# Tuning an antibody against a single-stranded DNA-binding protein

A protein surface that mixes charged and nonpolar side chains poses an awkward chemical problem. Its lysines and arginines invite acidic partners, but a charge buried beside leucine or proline gives up water and gets little in return. Here that surface belongs to a single-stranded DNA-binding protein from Roseateles, and the binder is an antibody Fv.

Target sequence: MDLTKRTVEVVGIKLAPWEMDGKKGVTSELYRKVALDDRRNDGENRVIKGHCTAAIKVDEKLLRRIVHLPVPFWCELTEEEMSNGKTVQQVVVDLRPVDLAKPSKGNAAAAAA

Starting heavy and light chains: VH: QVQLVQSGGGVVQPGRSLKLSCLASGYTFSKYAINWVKQRPGRGLEWIGRIIFKYGLIHYNQDFKDRFTISRDKSKNTLYLQMNSLRPEDTAVYYCARLRDFELDDWGQGTLVTVSS VL: DIQMTQSPSTLSASVGDRVTITCKASENIEDYLSWYQQKPGKAPKLLIYGASSLETGVPSRFSGSGSGTDFTLTISSLQPDDFATYYCGQFDVDTITFGQGTKVEVK

Modelled complex:
Amino acid sequence: MDLTKRTVEVVGIKLAPWEMDGKKGVTSELYRKVALDDRRNDGENRVIKGHCTAAIKVDEKLLRRIVHLPVPFWCELTEEEMSNGKTVQQVVVDLRPVDLAKPSKGNAAAAAA
Amino acid sequence: QVQLVQSGGGVVQPGRSLKLSCLASGYTFSKYAINWVKQRPGRGLEWIGRIIFKYGLIHYNQDFKDRFTISRDKSKNTLYLQMNSLRPEDTAVYYCARLRDFELDDWGQGTLVTVSS
Amino acid sequence: DIQMTQSPSTLSASVGDRVTITCKASENIEDYLSWYQQKPGKAPKLLIYGASSLETGVPSRFSGSGSGTDFTLTISSLQPDDFATYYCGQFDVDTITFGQGTKVEVK
Repeated sequence: MDLTKRTVEVVGIKLAPWEMDGKKGVTSELYRKVALDDRRNDGENRVIKGHCTAAIKVDEKLLRRIVHLPVPFWCELTEEEMSNGKTVQQVVVDLRPVDLAKPSKGNAAAAAA
Repeated sequence: QVQLVQSGGGVVQPGRSLKLSCLASGYTFSKYAINWVKQRPGRGLEWIGRIIFKYGLIHYNQDFKDRFTISRDKSKNTLYLQMNSLRPEDTAVYYCARLRDFELDDWGQGTLVTVSS
Repeated sequence: DIQMTQSPSTLSASVGDRVTITCKASENIEDYLSWYQQKPGKAPKLLIYGASSLETGVPSRFSGSGSGTDFTLTISSLQPDDFATYYCGQFDVDTITFGQGTKVEVK
């Protein structure tokens, strides 16, 4: 059993029920900020800079823990490597918000700057 | 100063409706979830539901969702609790409160609702 | 829903006493627990968040401890201003539940 921890910057959350052809489910994802791969820039023909997002599937119970938090925030993910016998995937088994801003009641707007 | 200022309470007859207001001032209201909490006289605290103001994302305690509606007016920085088909057991003080992270760190002053004949 | 059980329901104490109030969760809530103080006619006031973190402006005689399912609020030396009702509160998945309250009253 491999447990790994990594800290990601959560910039989005999607928790959305769906129904199609008699099947029901819930999309349950967080979106982390990820740097674009700029290692092959040449400044002339290849110009890559900045960030994008990457989705991570999270069990609905775990995601509901954080759905109320203002984005962005940093979150520690605990992941376990799991297999169905054919493929191996990383599964989020725990999450914990970290380094949350605690703006004073009168300073919430100033803390955002 | 961060303030949650409540209004809209009063005495009403059973079966009637009442709309409570919670005005936020002094901070960016839109990022946070604001909650409604009920306290019957001489009783403990009971969570009704919340709304994340920016997104209009509402979640209810299932015991209240059939008669109570949470809404907001973005232009007035105000949240509402619409209470329908009021019963004597709805007699209570109602609070609005901000959920900072996992705690209610800022509370309105409370609004008394009395349901009696 | 997670059930929160406080004890005792009522506590008689004198100024200067060490007061201990406990709160038990029906399942593991890690450290996502808060303590609130309420005086008659007033809104609740946050004392402790994250099980043990003291809210700004709260006197240092208040402290919180515990994690998982068992939590304690301690007042090291009770003052006249501390006669009030105390509630624990926790965030479950997407709901909030409170303990029944503990009234601390003069002996």

All structures and effects on binding described here come from computational prediction, not laboratory measurement. Residues are numbered sequentially along each chain, not by an antibody scheme. Each trial mutates the best design so far, called the incumbent, and is compared with it.

## Trial 1: heavy D101G

Heavy D101 lies in CDR-H3. The model cannot place the starting antibody reliably, so this aspartate has no assignable contacts. Once D101G is made, the binder is predicted to grip the target more tightly.

A defined complex appears, with the backbone of heavy G101 hydrogen-bonded to target H68. Removing the carboxylate probably lets the loop approach a largely nonpolar patch without burying a charge. D101G is carried forward.

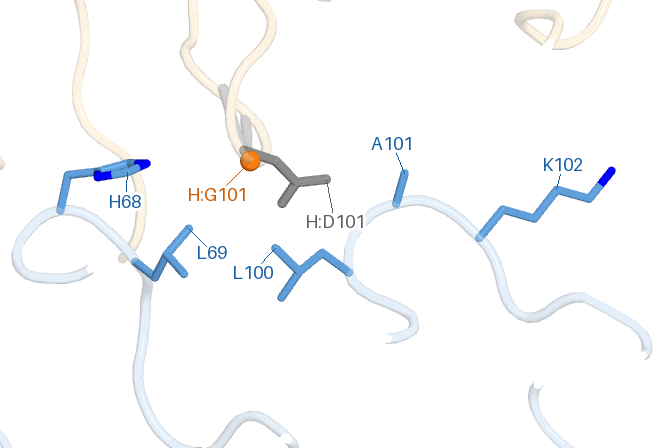
Heavy D101G near target H68, L69, L100, A101 and K102, with the old side chain gray, the new one orange and target residues blue. Dashes in these pictures mark polar contacts in a single prediction; the text follows the consensus of the predictions, so the two can differ.

## Trial 2: light D92Y/D94E

In CDR-L3, light D92 has no steady partner, while light D94 forms a salt bridge with target R64. The modelled double mutant outperforms the incumbent.

Light Y92 lies against target R65, and light E94 keeps the salt bridge while also resting along R64. Light V93 moves from target K61 to R65, which loses touch with heavy F102 and light Y32. Aromatic rings and longer side chains suit arginine's flat head and hydrocarbon stem, so either mutation could contribute. Both are kept.

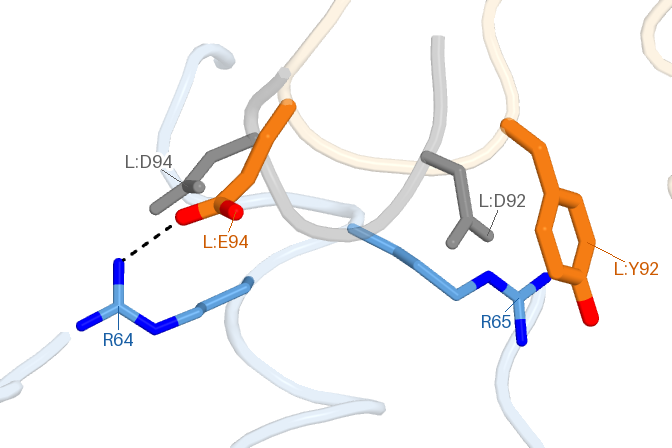
Light D92Y/D94E beside target R64 and R65.

## Trial 3: heavy T28G

Heavy T28, in CDR-H1, makes no lasting contact with the target. On prediction, T28G seems to help binding.

The glycine finds no partner either. The pose shifts, and heavy R100 leaves target P103, but the contacts do not explain the gain. T28G joins the incumbent.

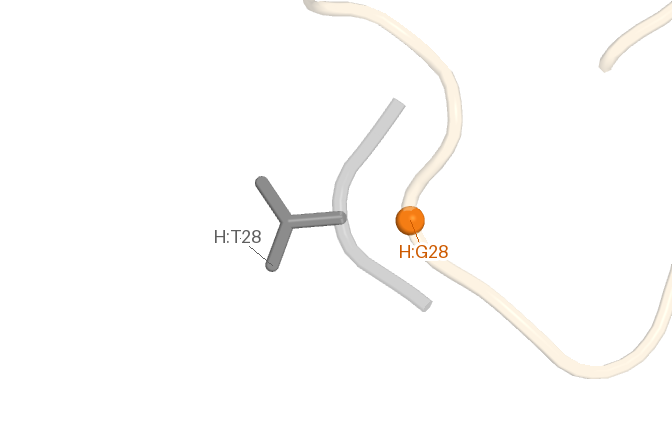
Heavy T28G, with the old binder laid onto the new pose and no target residue close enough to draw.

## Trial 4: heavy F102Q and light Y92L

Heavy F102, in CDR-H3, nestles among target H68, L69, P97 and L100, and light Y92 leans on target R65. Computed binding shows a large loss relative to the incumbent.

Heavy Q102 offers a hydrogen bond to H68 in place of all that packing, while light L92 still touches R65. Uncovering the nonpolar patch is a plausible cause, though the paired mutations cannot be separated. Neither is kept.

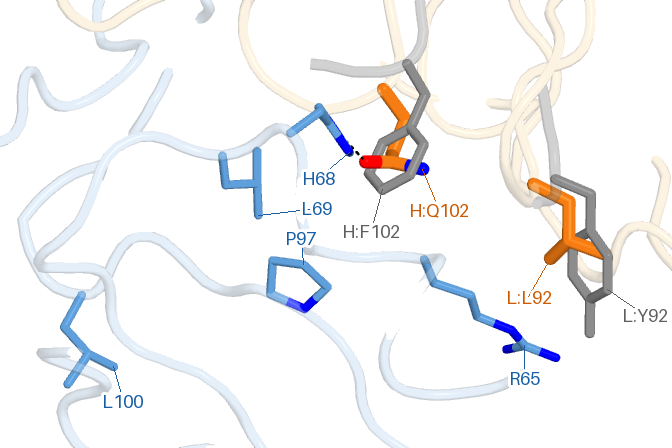
Heavy F102Q and light Y92L with target R65, H68, L69, P97 and L100.

## Trial 5: heavy Y32A

Heavy Y32, in CDR-H1, rests against target P70. The Y32A variant is predicted to be the weaker binder.

Alanine has no steady contact with the target. Proline rings pair well with aromatic faces, and a methyl group is probably too short to substitute. The tyrosine stays.

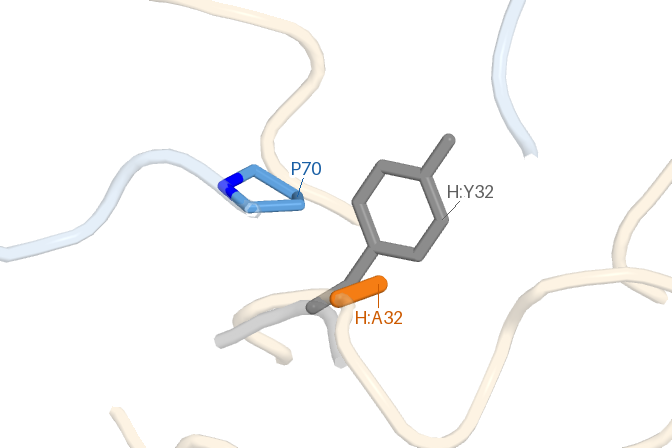
Heavy Y32A beside target P70.

## Trial 6: light F91M

Light F91, in CDR-L3, sits against target H68. With F91M present, the binder's hold is expected to stay about the same.

Methionine also meets H68, although light V93 loses contact with target R64. This position appears to need nonpolar bulk more than a ring. With no gain, F91 is retained.

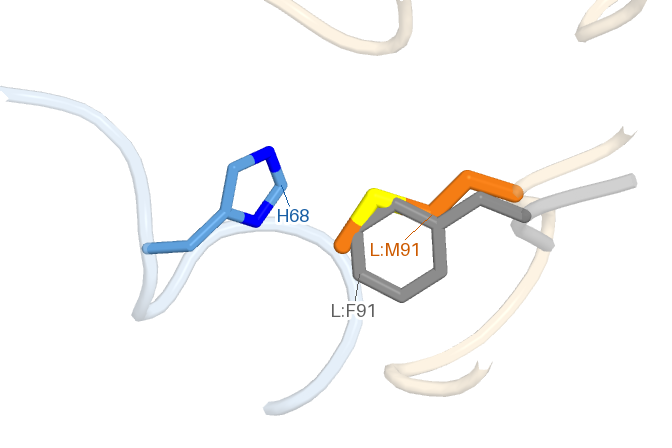
Light F91M beside target H68.

## Trial 7: heavy K54D and light V93Y

Heavy K54, in CDR-H2, has no stable contact, and light V93 touches target R64 and R65. With both mutations made, the modelled grip is tighter than the incumbent's.

Light Y93 spans target K61, R64 and R65, while light E30 gives up a salt bridge with R65. Heavy D54 remains without a partner. The tyrosine may help by covering more of this basic helix, but the charge reversal could also act at a distance, so the credit cannot be divided. Both are carried forward.

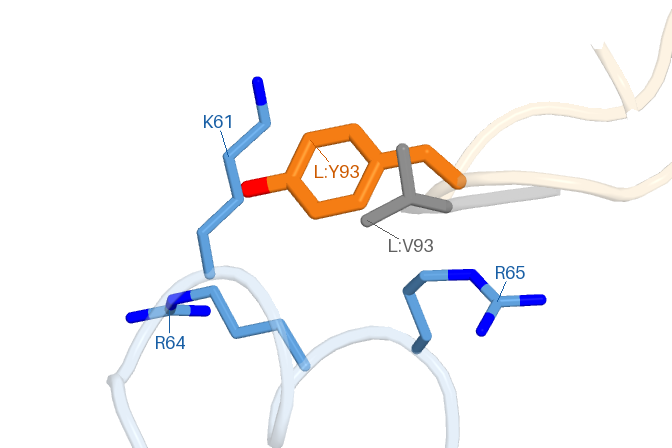
Light V93Y against target K61, R64 and R65.

## Trial 8: heavy I52K

Heavy I52, in CDR-H2, is another neighbor of target H68. In the prediction, I52K underperforms the incumbent.

Lysine still reaches H68, so a missing contact is not the explanation. More likely, a flexible, charged side chain fits poorly among the nonpolar groups around the histidine. I52 stays.

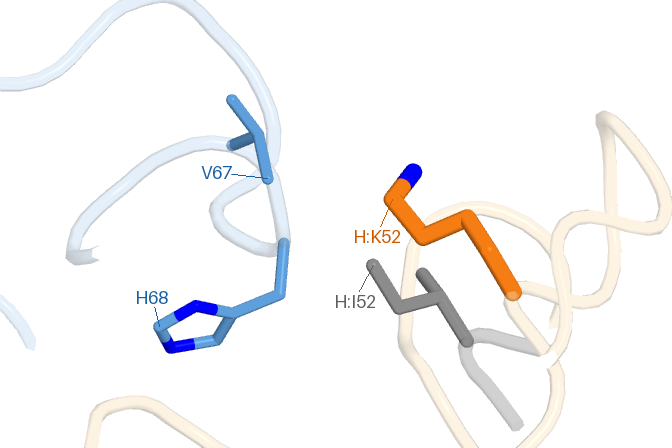
Heavy I52K near target V67 and H68.

## Trial 9: heavy R100V

Heavy R100, in CDR-H3, touches target A101. R100V seems neutral for predicted binding.

The pose shifts. Heavy V100 and Y32 meet target P103, heavy E103 forms a salt bridge with target K102, and heavy D105 gains a backbone hydrogen bond with target K105. Meanwhile light Y32 leaves target R65, and light Y49 leaves A101. The gains and losses apparently cancel, and the incumbent stands.

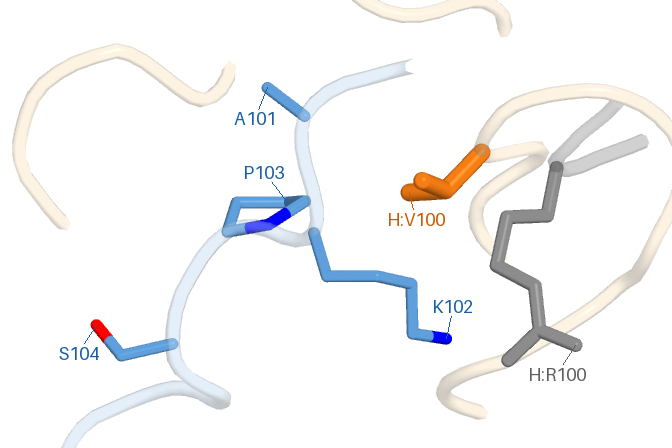
Heavy R100V near target A101, K102, P103 and S104.

## Trial 10: heavy Y27R and light D31E

Heavy Y27, in CDR-H1, has no steady partner, while light D31, in CDR-L1, forms a salt bridge with target R96. Computed binding for the pair is on a par with the incumbent.

Heavy R27 likewise stays unengaged, and light E31 preserves the bridge, which suggests that either acid can serve R96. Neither mutation is adopted.

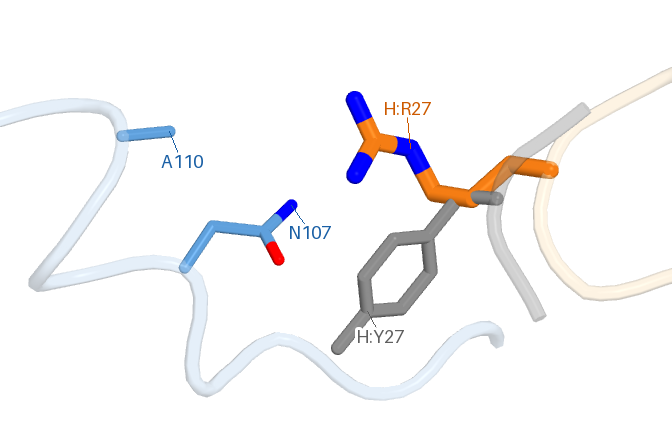
Heavy Y27R near target N107 and A110.

## Trial 11: heavy G101D/F102E

Heavy G101 hydrogen-bonds through its backbone to target H68, and heavy F102 covers target H68, L69, P97 and L100. The G101D/F102E variant is predicted to be by far the weaker binder.

The model can no longer settle on a complex, just as with the starting design, which also has heavy D101. Adjacent carboxylates are probably too costly to bury here, especially with the ring gone. Both are discarded.

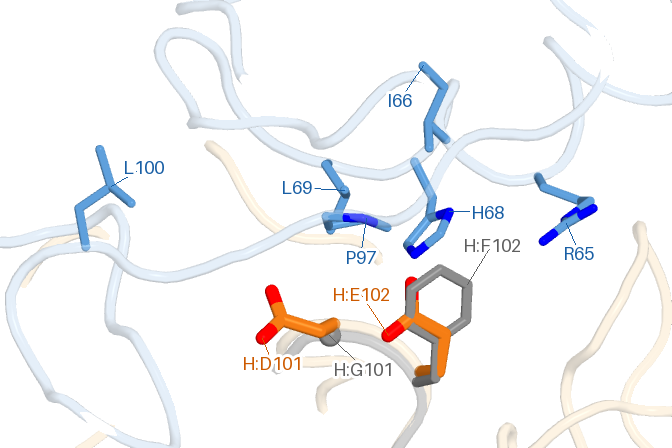
Heavy G101D/F102E with target R65, I66, H68, L69, P97 and L100.

## Trial 12: heavy Y32R and light Y92L

Heavy Y32 contacts target P70. Light Y92 lies along target R65 and also makes a backbone hydrogen bond with it. With these mutations, the predicted hold loosens sharply.

Heavy R32 has no lasting contact. Light L92 keeps the backbone bond but loses the packing, and light Y32 gains a hydrogen bond to R65. Leaving P70 fits the loss seen with heavy Y32A, and removing the ring from R65 may add to it, though Y92L has not been tried alone. The incumbent is unchanged.

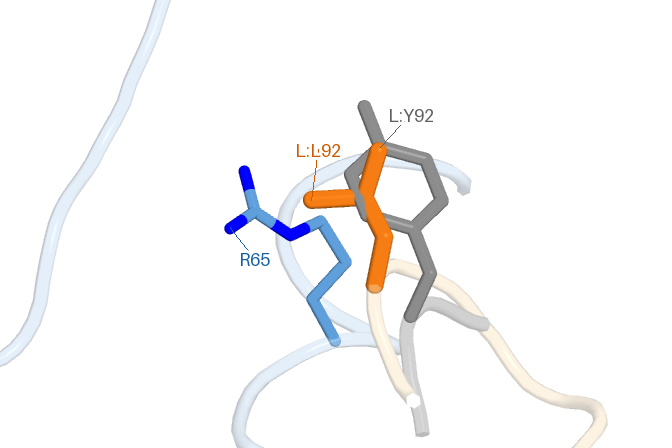
Light Y92L beside target R65.

## Trial 13: heavy G101I/F102Y

Heavy G101 again starts with its backbone bond to target H68, and heavy F102 with its seat on the nonpolar patch. The modelled grip of G101I/F102Y is looser than the incumbent's.

In a shifted pose, heavy I101 keeps the bond and touches target L69 and P97. Heavy Y102 retains H68 and P97 and hydrogen-bonds to the backbone of target R65, but leaves L69 and L100. Light Y32 gains a hydrogen bond to R65, while heavy R100 and light Y49 lose target A101. The added bulk may push the loop out of its best fit, with either mutation responsible. Neither is kept.

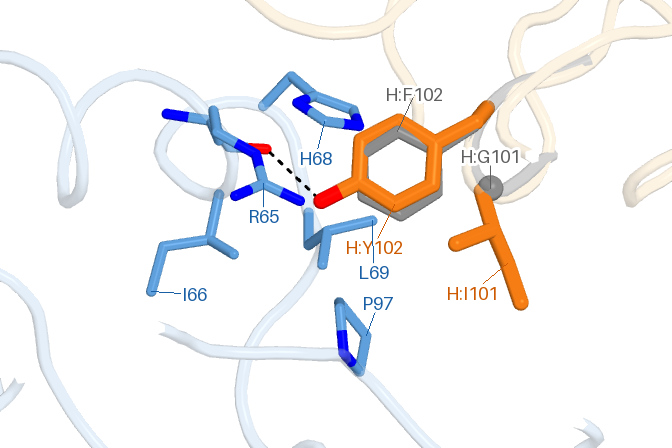
Heavy G101I/F102Y with target R65, I66, H68, L69 and P97, the old binder laid onto the new pose.

## Trial 14: light Y93K

Light Y93 stretches across target K61, R64 and R65. Judged by prediction, Y93K underperforms the incumbent.

The lysine only grazes R65, and light Y32 loses that arginine too. A positive charge is probably repelled by this helix, and it lacks the ring's broad surface. Y93 stays.

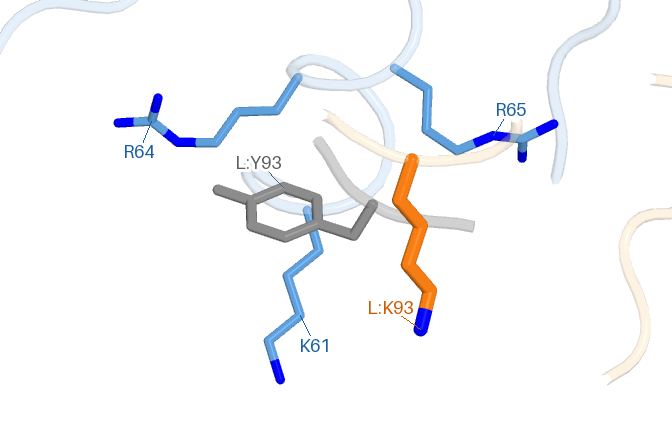
Light Y93K near target K61, R64 and R65.

## Trial 15: heavy K31N

Heavy K31, in CDR-H1, leans against target P70. K31N seems to leave computed binding about where it is.

Asparagine just brushes the proline, suggesting that the lysine's contact contributes little. The mutation is not adopted.

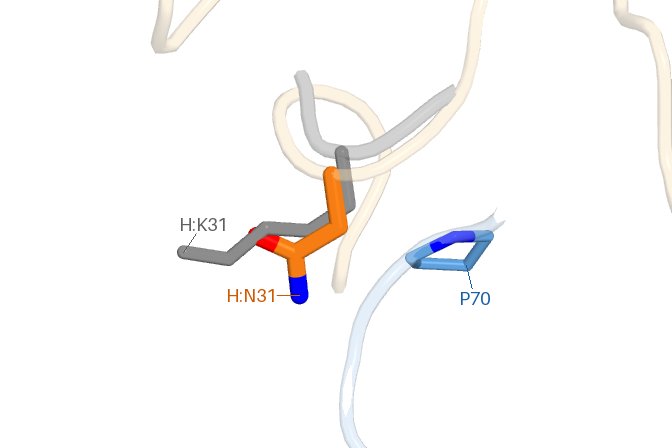
Heavy K31N beside target P70.

## The resulting design

The overall best is the incumbent from trial 7, carrying heavy T28G/K54D/D101G and light D92Y/V93Y/D94E. Its predicted binding is far better than that of the start, and its interface is modelled with confidence.

Final sequences: VH: QVQLVQSGGGVVQPGRSLKLSCLASGYGFSKYAINWVKQRPGRGLEWIGRIIFDYGLIHYNQDFKDRFTISRDKSKNTLYLQMNSLRPEDTAVYYCARLRGFELDDWGQGTLVTVSS VL: DIQMTQSPSTLSASVGDRVTITCKASENIEDYLSWYQQKPGKAPKLLIYGASSLETGVPSRFSGSGSGTDFTLTISSLQPDDFATYYCGQFYYETITFGQGTKVEVK

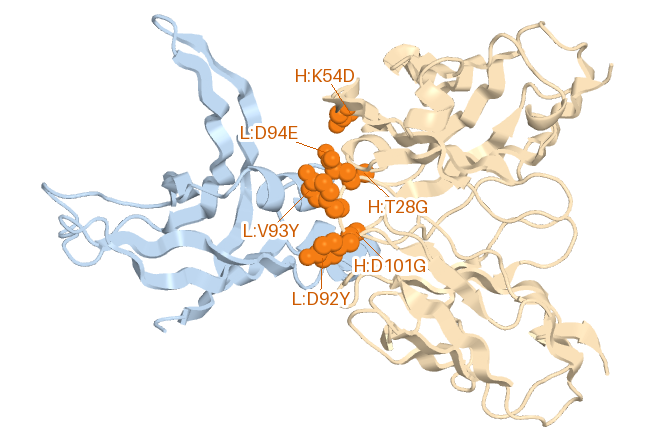
The whole final complex, with the target pale blue, the binder pale orange and side chains that differ from the start as orange spheres.

## What this target wants

Around target H68, L69, P97 and L100, the predictions favor a close, nonpolar fit. Glycine at heavy 101 brings its backbone to H68, and phenylalanine at heavy 102 covers the patch. Heavy I52, heavy L99 and light F91 also surround the histidine, with methionine tolerated at light 91. Target P70 is best served by the ring of heavy Y32.

Along the helix bearing target K61, R64 and R65, the predictions favor tyrosines at light 92 and 93 and a glutamate at light 94. Either acid at light 31 pairs with target R96. Heavy 31 and 100 appear more permissive.

The predictions argue against acids at heavy 101 and 102, lysine at heavy 52 or light 93, and removing the ring at heavy 32. Variants that trade the packing of heavy F102 for hydrogen bonds also fare worse, although each carries another mutation.